The target is an SMI1/KNR4 family protein from Actinomycetes: MGYELHVTRAAEYYESEEHPIALDEWLAYAERSPTLTQGGWIWWDEDRHPFYVFTCGDGSVVSLTWFEGAIEIKGHFDGDAYREFGGLAEDFQASLQGDDGERYTPSGALPPSH

The starting binder is a nanobody, numbered sequentially along its chain: QVQLQESGGGLVQAGGSLRLSCAASGTISRIKIEGWYRQAPGKQREWVAGITSSGRTMYADFVKGRFTISRDNAKNTVFLQMNSLKPEDTAVYYCNRELYGSSSGRDPWGKGTQVTVSS

A model of the two together, with the target as the first chain:
């Protein structure tokens, strides 16, 4: 719907180009992942880029797309999804951020104070 | 308060063209991506094309080469030029924007504009 998650090395996800996850880092990770599958392609100008999906336990599909140095995560998020993406962020030495500036832990939880 | 108004839809024969417009009114927040989406009867809304604040364009695989997104910043208007239309392009087309730093991340959806492609 409207709420998205971001895996980013930047302090704020909208600054990800300044502290990027490289596209080839992402592709190598996603290709090796036992939980992600390629969902299709997206065209940037004349370049084609794959995007990946995570299927939640209830069958919901969450998309993961590299965008300007971050991983953009869209879809319905359940507890398994938040845990998956928290671990993904840790694997990239990055943070998992929500649209409103939330900072999730590697387990996918919000800390009580930050 | 920002309102989005889609226009330019209509009935067209397969192979034809239409140009959709999306005019915004009101104050514009920090825009990440402006985009077009479509929804056919009985199907989920799907993303079609987008344009970033820097002008980079993005397309779903099923429209690449046929549709072109553009923006006129002076008119605060985003366009979708649709060429080589097919019956499967029949849908209500919506424009929407992804924003930075908001809980919704998007403006409210508009009413859309109907595109009908006959064989």
């Amino acid at each position: 719907m409207g709420y998205e998650l971001h895996v980013t090395r930047a302090a704020e996800y909208y600054e990800s180009e300044e502290h990027p996850i490289a596209l080839d880092e992402w592709l190598a990770y996603a290709e090796r992942s036992p939980t992600l599958t390629q969902g299709g392609w997206i065209w940037w100008d004349e370049d084609r880029h794959p995007f990946y999906v995570f299927t939640c336990g209830d069958g919901s599909v969450v998309s993961l797309t590299w965008f300007e140095g971050a991983i953009e995560i869209k879809g319905h998020f359940d507890g398994d999804a938040y845990r998956e993406f928290g671990g993904l962020a840790e694997d990239f030495q990055a943070s998992l951020q929500g649209d409103d500036g939330e900072r999730y832990t590697p387990s996918g939880a919000l800390p009580p104070s930050h | 308060q920002v309102q989005l108004q889609e226009s330019g839809g209509g009935l067209v024969q397969a192979g034809g063209s239409l140009r959709l417009s999306c005019a915004a009114s009101g104050t514009i927040s920090r825009i990440k991506i402006e985009g077009w989406y479509r929804q056919a009867p009985g199907k989920q809304r799907e993303w079609v094309a987008g344009i970033t604040s820097s002008g980079r364009t993005m397309y779903a695989d099923f429209v690449k080469g046929r549709f072109t997104i553009s923006r006129d910043n002076a008119k605060n208007t985003v366009f979708l030029q649709m060429n080589s239309l097919k019956p499967e392009d029949t849908a209500v087309y919506y424009c929407n924007r992804e924003l930075y730093g908001s809980s919704s991340g998007r403006d409210p959806w508009g009413k859309g504009t109907q595109v009908t492609v006959s064989s």

Every structure and binding outcome here is computed, not measured.

Step 1. What does Ile33Arg do in the binder's CDR1?

Result: The modelled interaction gets stronger. Arginine keeps isoleucine's packing against target Phe67 and adds a salt bridge to target Glu72, which probably outweighs the nearby positive charge of target Lys74. The edit is kept.

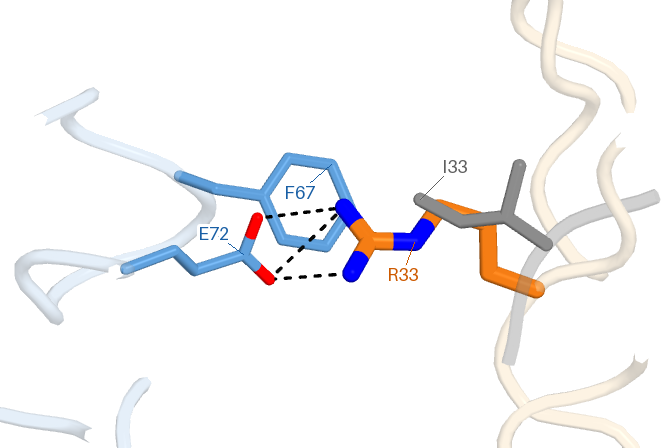
Ile33Arg beside target Phe67 and Glu72, with the old side chain gray, the new one orange and target residues blue. Only one of the repeated predictions is pictured each time, with dashes for its possible hydrogen bonds; some don't hold up in repeat predictions, and the text doesn't count them.

Step 2. How does Met58Trp fare in CDR2?

Result: The modelled interaction becomes far weaker. Methionine lay against target Trp44 and Phe67, whereas the variant cannot be placed with confidence. A rigid double ring may be too bulky here. Met58 stays.

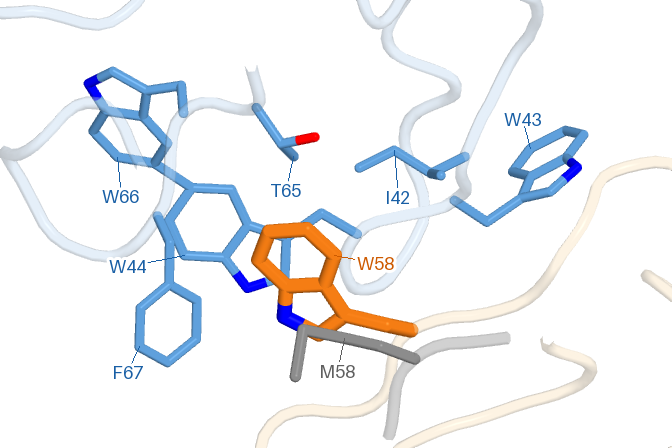
Met58Trp with target Ile42, Trp43, Trp44 and Phe67.

Step 3. What follows from Glu98Asn in CDR3?

Result: This weakens the modelled interaction. Glutamate sat near the like charge of target Glu72, while asparagine only grazes target Glu4. Removing a repulsion ought to help, so the contacts leave the loss unexplained. Glu98 stays.

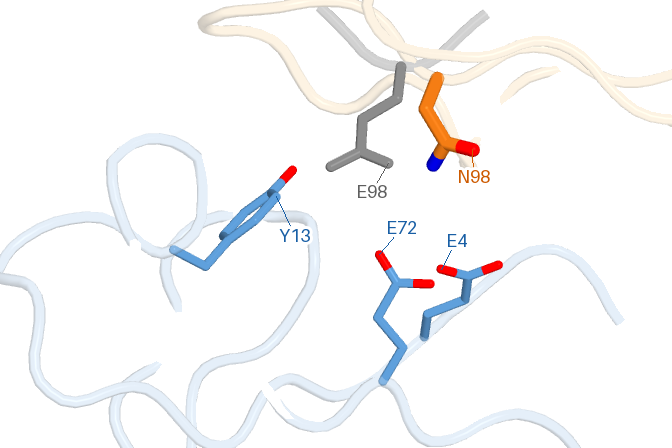
Glu98Asn with target Glu4, Tyr13 and Glu72.

Step 4. What about Gly101Tyr, further along CDR3?

Result: The modelled interaction is about the same. Tyrosine packs against target Tyr14, which glycine only brushed, but binder Arg106 loses its salt bridge to target Glu4. These effects may cancel, and the edit is dropped.

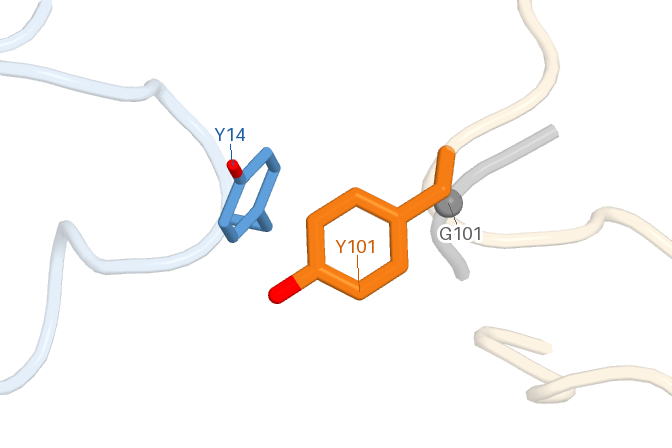
Gly101Tyr beside target Tyr14, with the old binder laid onto the new pose.

Step 5. What happens with Met58Gly in CDR2?

Result: A stronger modelled interaction emerges. Glycine gives up methionine's packing, and binder Thr57 and Lys64 each lose a hydrogen bond to target Asp45. However, binder Arg33, Trp47 and Thr52 now all pack against target Trp44. Removing the side chain seems to let them close around that ring. The edit joins the running best.

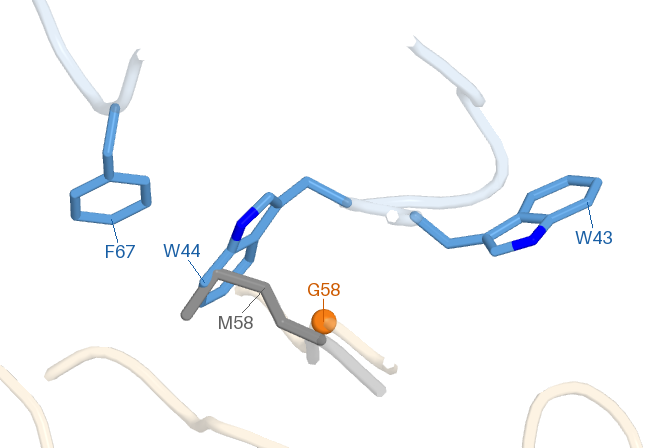
Met58Gly with target Trp43, Trp44 and Phe67.

Step 6. How does Gly50Arg/Tyr100Pro/Ser104Asn fare across CDR2 and CDR3?

Result: The modelled interaction weakens sharply, leaving no reliable pose. Previously, Gly50 grazed target Trp44, Tyr100 rested on target Tyr14, and Ser104 skimmed target Asp99 and Asp100. Arginine could crowd Trp44 and proline could distort the loop, but this step cannot separate the causes. None is kept.

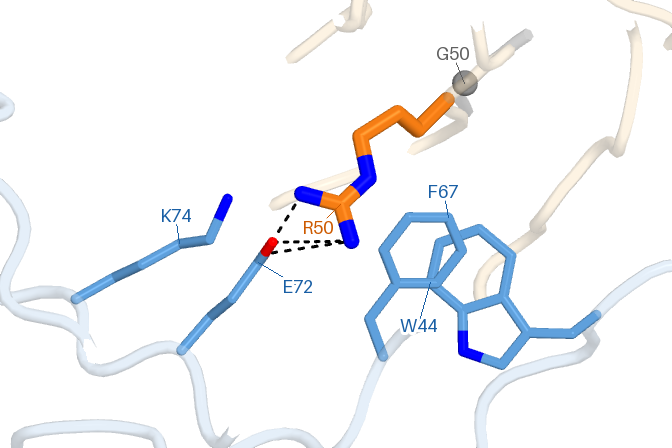
Gly50Arg with target Trp44, Phe67, Glu72 and Lys74.

Step 7. What comes of Thr52Ser/Tyr59Asp/Gly101Phe in the same two loops?

Result: The modelled interaction is much weaker, and the binder's placement is uncertain. Thr52 had packed against target Trp44 and Phe67, Tyr59 had paired backbones with target Trp43, and Gly101 had brushed target Tyr14. Lost packing or a disturbed CDR2 could be responsible, though no single edit can be blamed. All are discarded.

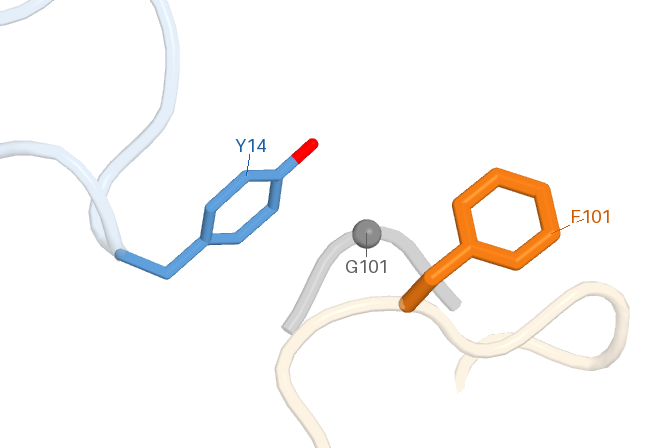
Gly101Phe beside target Tyr14, with the variant laid onto the earlier design's pose.

Step 8. What does Tyr59Val do in CDR2?

Result: It makes the modelled interaction weaker. Valine retains the backbone hydrogen bond to target Trp43 and even packs against that residue, but binder Arg106 loses its salt bridges to target Glu4 and Asp99. The cost may therefore arise far from the edit. Tyr59 stays.

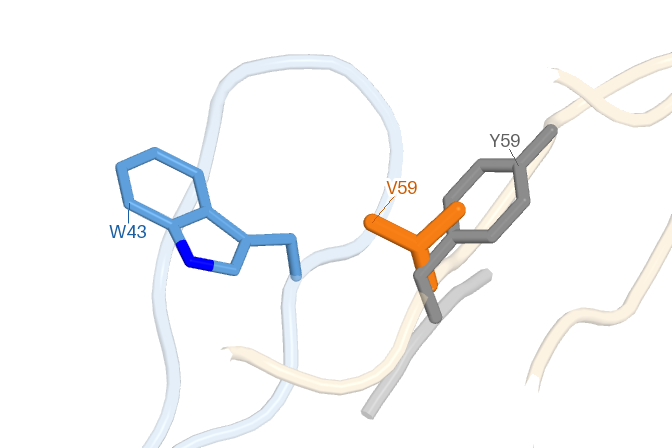
Tyr59Val beside target Trp43.

Step 9. What does Ser104Asn do alone in CDR3?

Result: The modelled interaction hardly changes. Both small polar residues merely skim target Asp99 and Asp100. This suggests that the loss in step 6 involved one or both of the other edits. Ser104 stays.

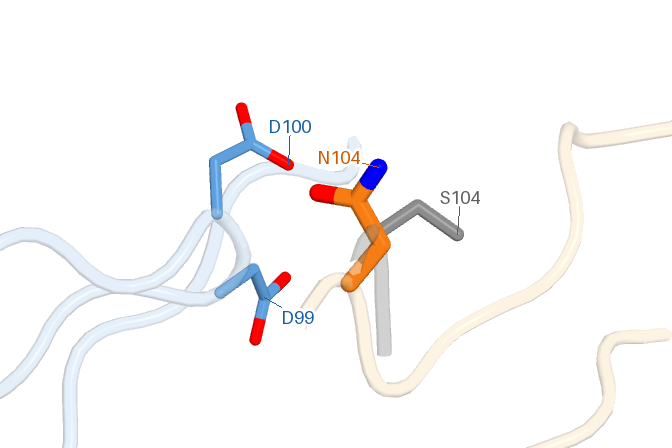
Ser104Asn beside target Asp99 and Asp100.

Step 10. How does Tyr59Pro fare in CDR2?

Result: The modelled interaction gets far weaker, with no dependable pose. Tyrosine and valine both made a backbone hydrogen bond to target Trp43. Proline lacks an amide hydrogen and restricts the backbone, so it probably disrupts that pairing. The edit is dropped.

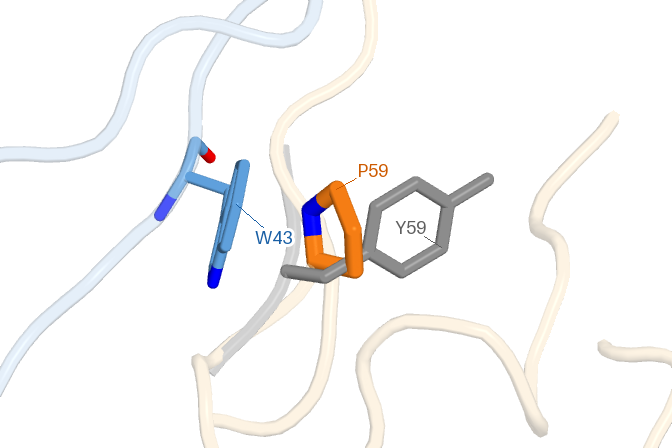
Tyr59Pro beside target Trp43, with the variant laid onto the earlier design's pose.

Step 11. What is the effect of Arg56Leu in CDR2?

Result: The modelled interaction weakens. Leucine still packs against target Trp44 and Asp45 but cannot make arginine's salt bridges to target Asp45 and Glu68. Binder Thr57 also loses a hydrogen bond to Asp45. This acidic patch appears to favor a positive charge, and Arg56 stays.

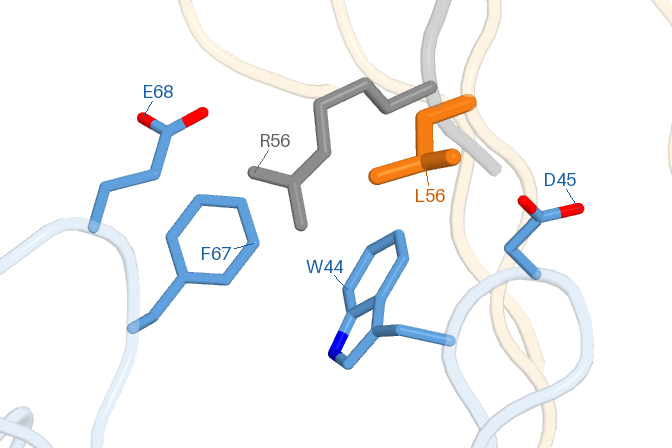
Arg56Leu with target Trp44, Asp45, Phe67 and Glu68.

Step 12. What does Gly105Phe do in CDR3?

Result: The modelled interaction is essentially unchanged. Neither residue makes lasting contact with the target, so the ring apparently finds nothing to rest against. It is not kept.

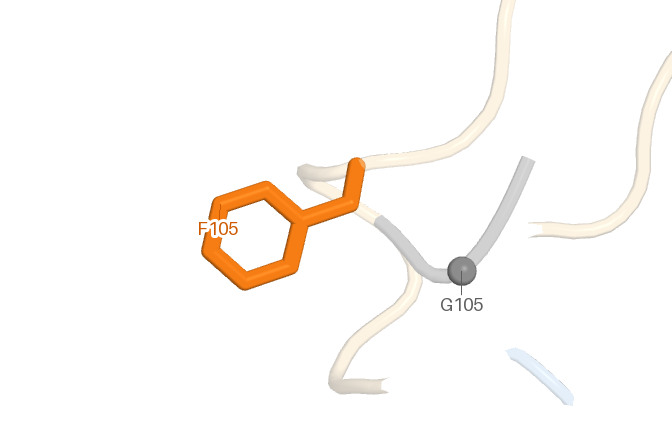
Gly105Phe, with the old binder laid onto the new pose and no target residue close enough to draw.

Step 13. What follows from Lys32Arg in CDR1?

Result: The modelled interaction grows stronger. In the running best, lysine only grazed target Tyr13. Arginine packs against target Tyr13 and Tyr14 and forms a salt bridge with target Glu72. Since the charge is the same, its longer reach and flat tip probably account for the gain. The edit is carried forward.

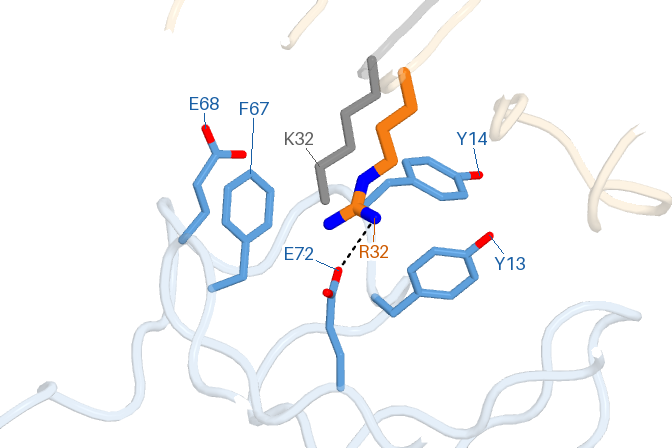
Lys32Arg with target Tyr13, Tyr14 and Glu72.

Step 14. How about Thr57Ile in CDR2?

Result: The modelled interaction holds roughly steady. Both residues hydrogen-bond to target Asp45 through their backbone, which likely makes the side chain less important. Binder Trp109 loses its packing against target Met1 at little apparent cost. Thr57 stays.

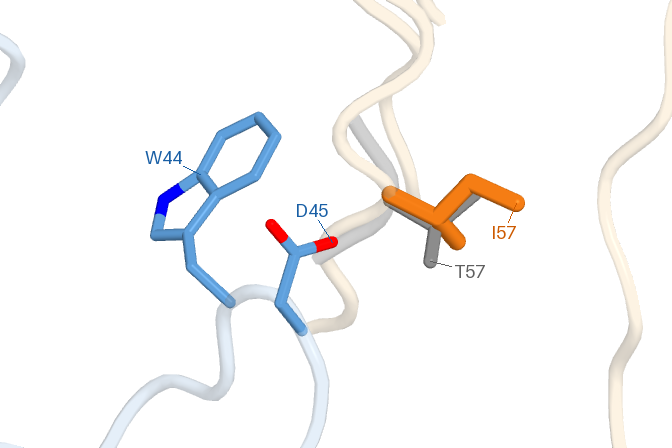
Thr57Ile beside target Trp44 and Asp45.

Step 15. What happens with Gly58Thr in CDR2?

Result: A far weaker modelled interaction follows. Threonine packs against target Trp44, which glycine scarcely touched, but binder Arg33, Trp47 and Thr52 all lose that ring, reversing their gains in step 5. Flexible methionine may have been easier to accommodate than branched threonine or bulky tryptophan, but having no side chain seems best. Gly58 stays.

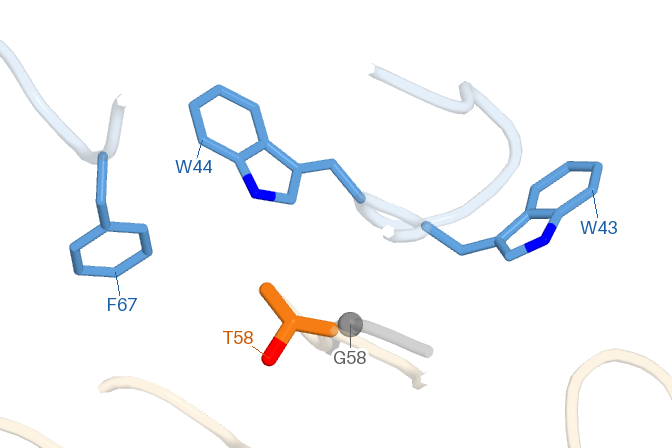
Gly58Thr with target Trp43, Trp44 and Phe67.

Step 16. What does Leu99Asn/Ser103Asp/Gly105Arg do in CDR3?

Result: Together, the edits strengthen the modelled interaction. Gly105 only brushed target Asp99, whereas arginine forms a salt bridge with target Glu12 and packs against target Tyr13, Tyr14, Asp100 and Gly101. Binder position 99 trades a faint contact with Tyr13 for one with Tyr14, and position 103 still has no steady partner. Binder Tyr37 and Ser102 gain hydrogen bonds to target Glu4 and Tyr14, respectively.

Arg105 is the likeliest contributor, perhaps because its charge and reach suit this acidic region better than phenylalanine did, but no variant isolates it. All three edits are kept.

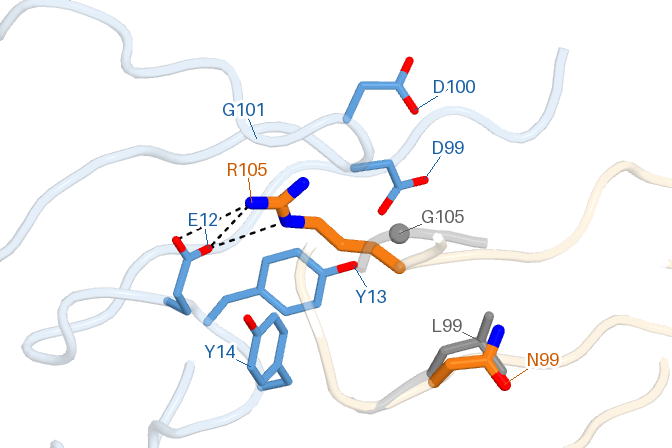
Gly105Arg and Leu99Asn with target Glu12, Tyr13, Tyr14, Asp99, Asp100 and Gly101, with the old binder laid onto the new pose.

The overall best design carries Lys32Arg/Ile33Arg/Met58Gly/Leu99Asn/Ser103Asp/Gly105Arg. Its modelled interaction is far stronger than the starting binder's, and its interface is predicted with confidence.

Its sequence is: QVQLQESGGGLVQAGGSLRLSCAASGTISRIRREGWYRQAPGKQREWVAGITSSGRTGYADFVKGRFTISRDNAKNTVFLQMNSLKPEDTAVYYCNRENYGSDSRRDPWGKGTQVTVSS

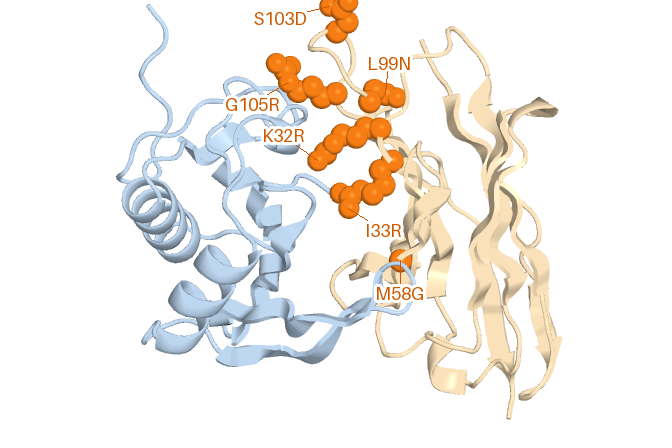
The whole final complex, with the target pale blue, the binder pale orange and side chains that differ from the start as orange spheres.

The predictions favor a binder that encloses target Trp44 with Arg33, Trp47 and Thr52, with glycine at position 58 leaving room. Arg33 and Thr52 also cover target Phe67. Alongside them, the backbones of binder positions 57, 59 and 61 pair with target Asp45, Trp43 and Trp41. Position 57 accepts threonine or isoleucine, while 59 does best with tyrosine among the residues tried.

Around this core, the predictions favor arginines that combine packing with salt bridges. Binder Arg33 meets target Glu72, Arg56 meets Asp45 and Glu68, Arg105 meets Glu12, and Arg106 meets Glu4 and Asp99. Target Tyr14 suits flat side chains, such as binder Arg32, Tyr100 and Arg105.

They disfavor a side chain at binder position 58, proline at 59, loss of the positive charge at 56, and replacing Glu98 with asparagine. Aromatic rings added at 101 or 105 bring no clear predicted gain.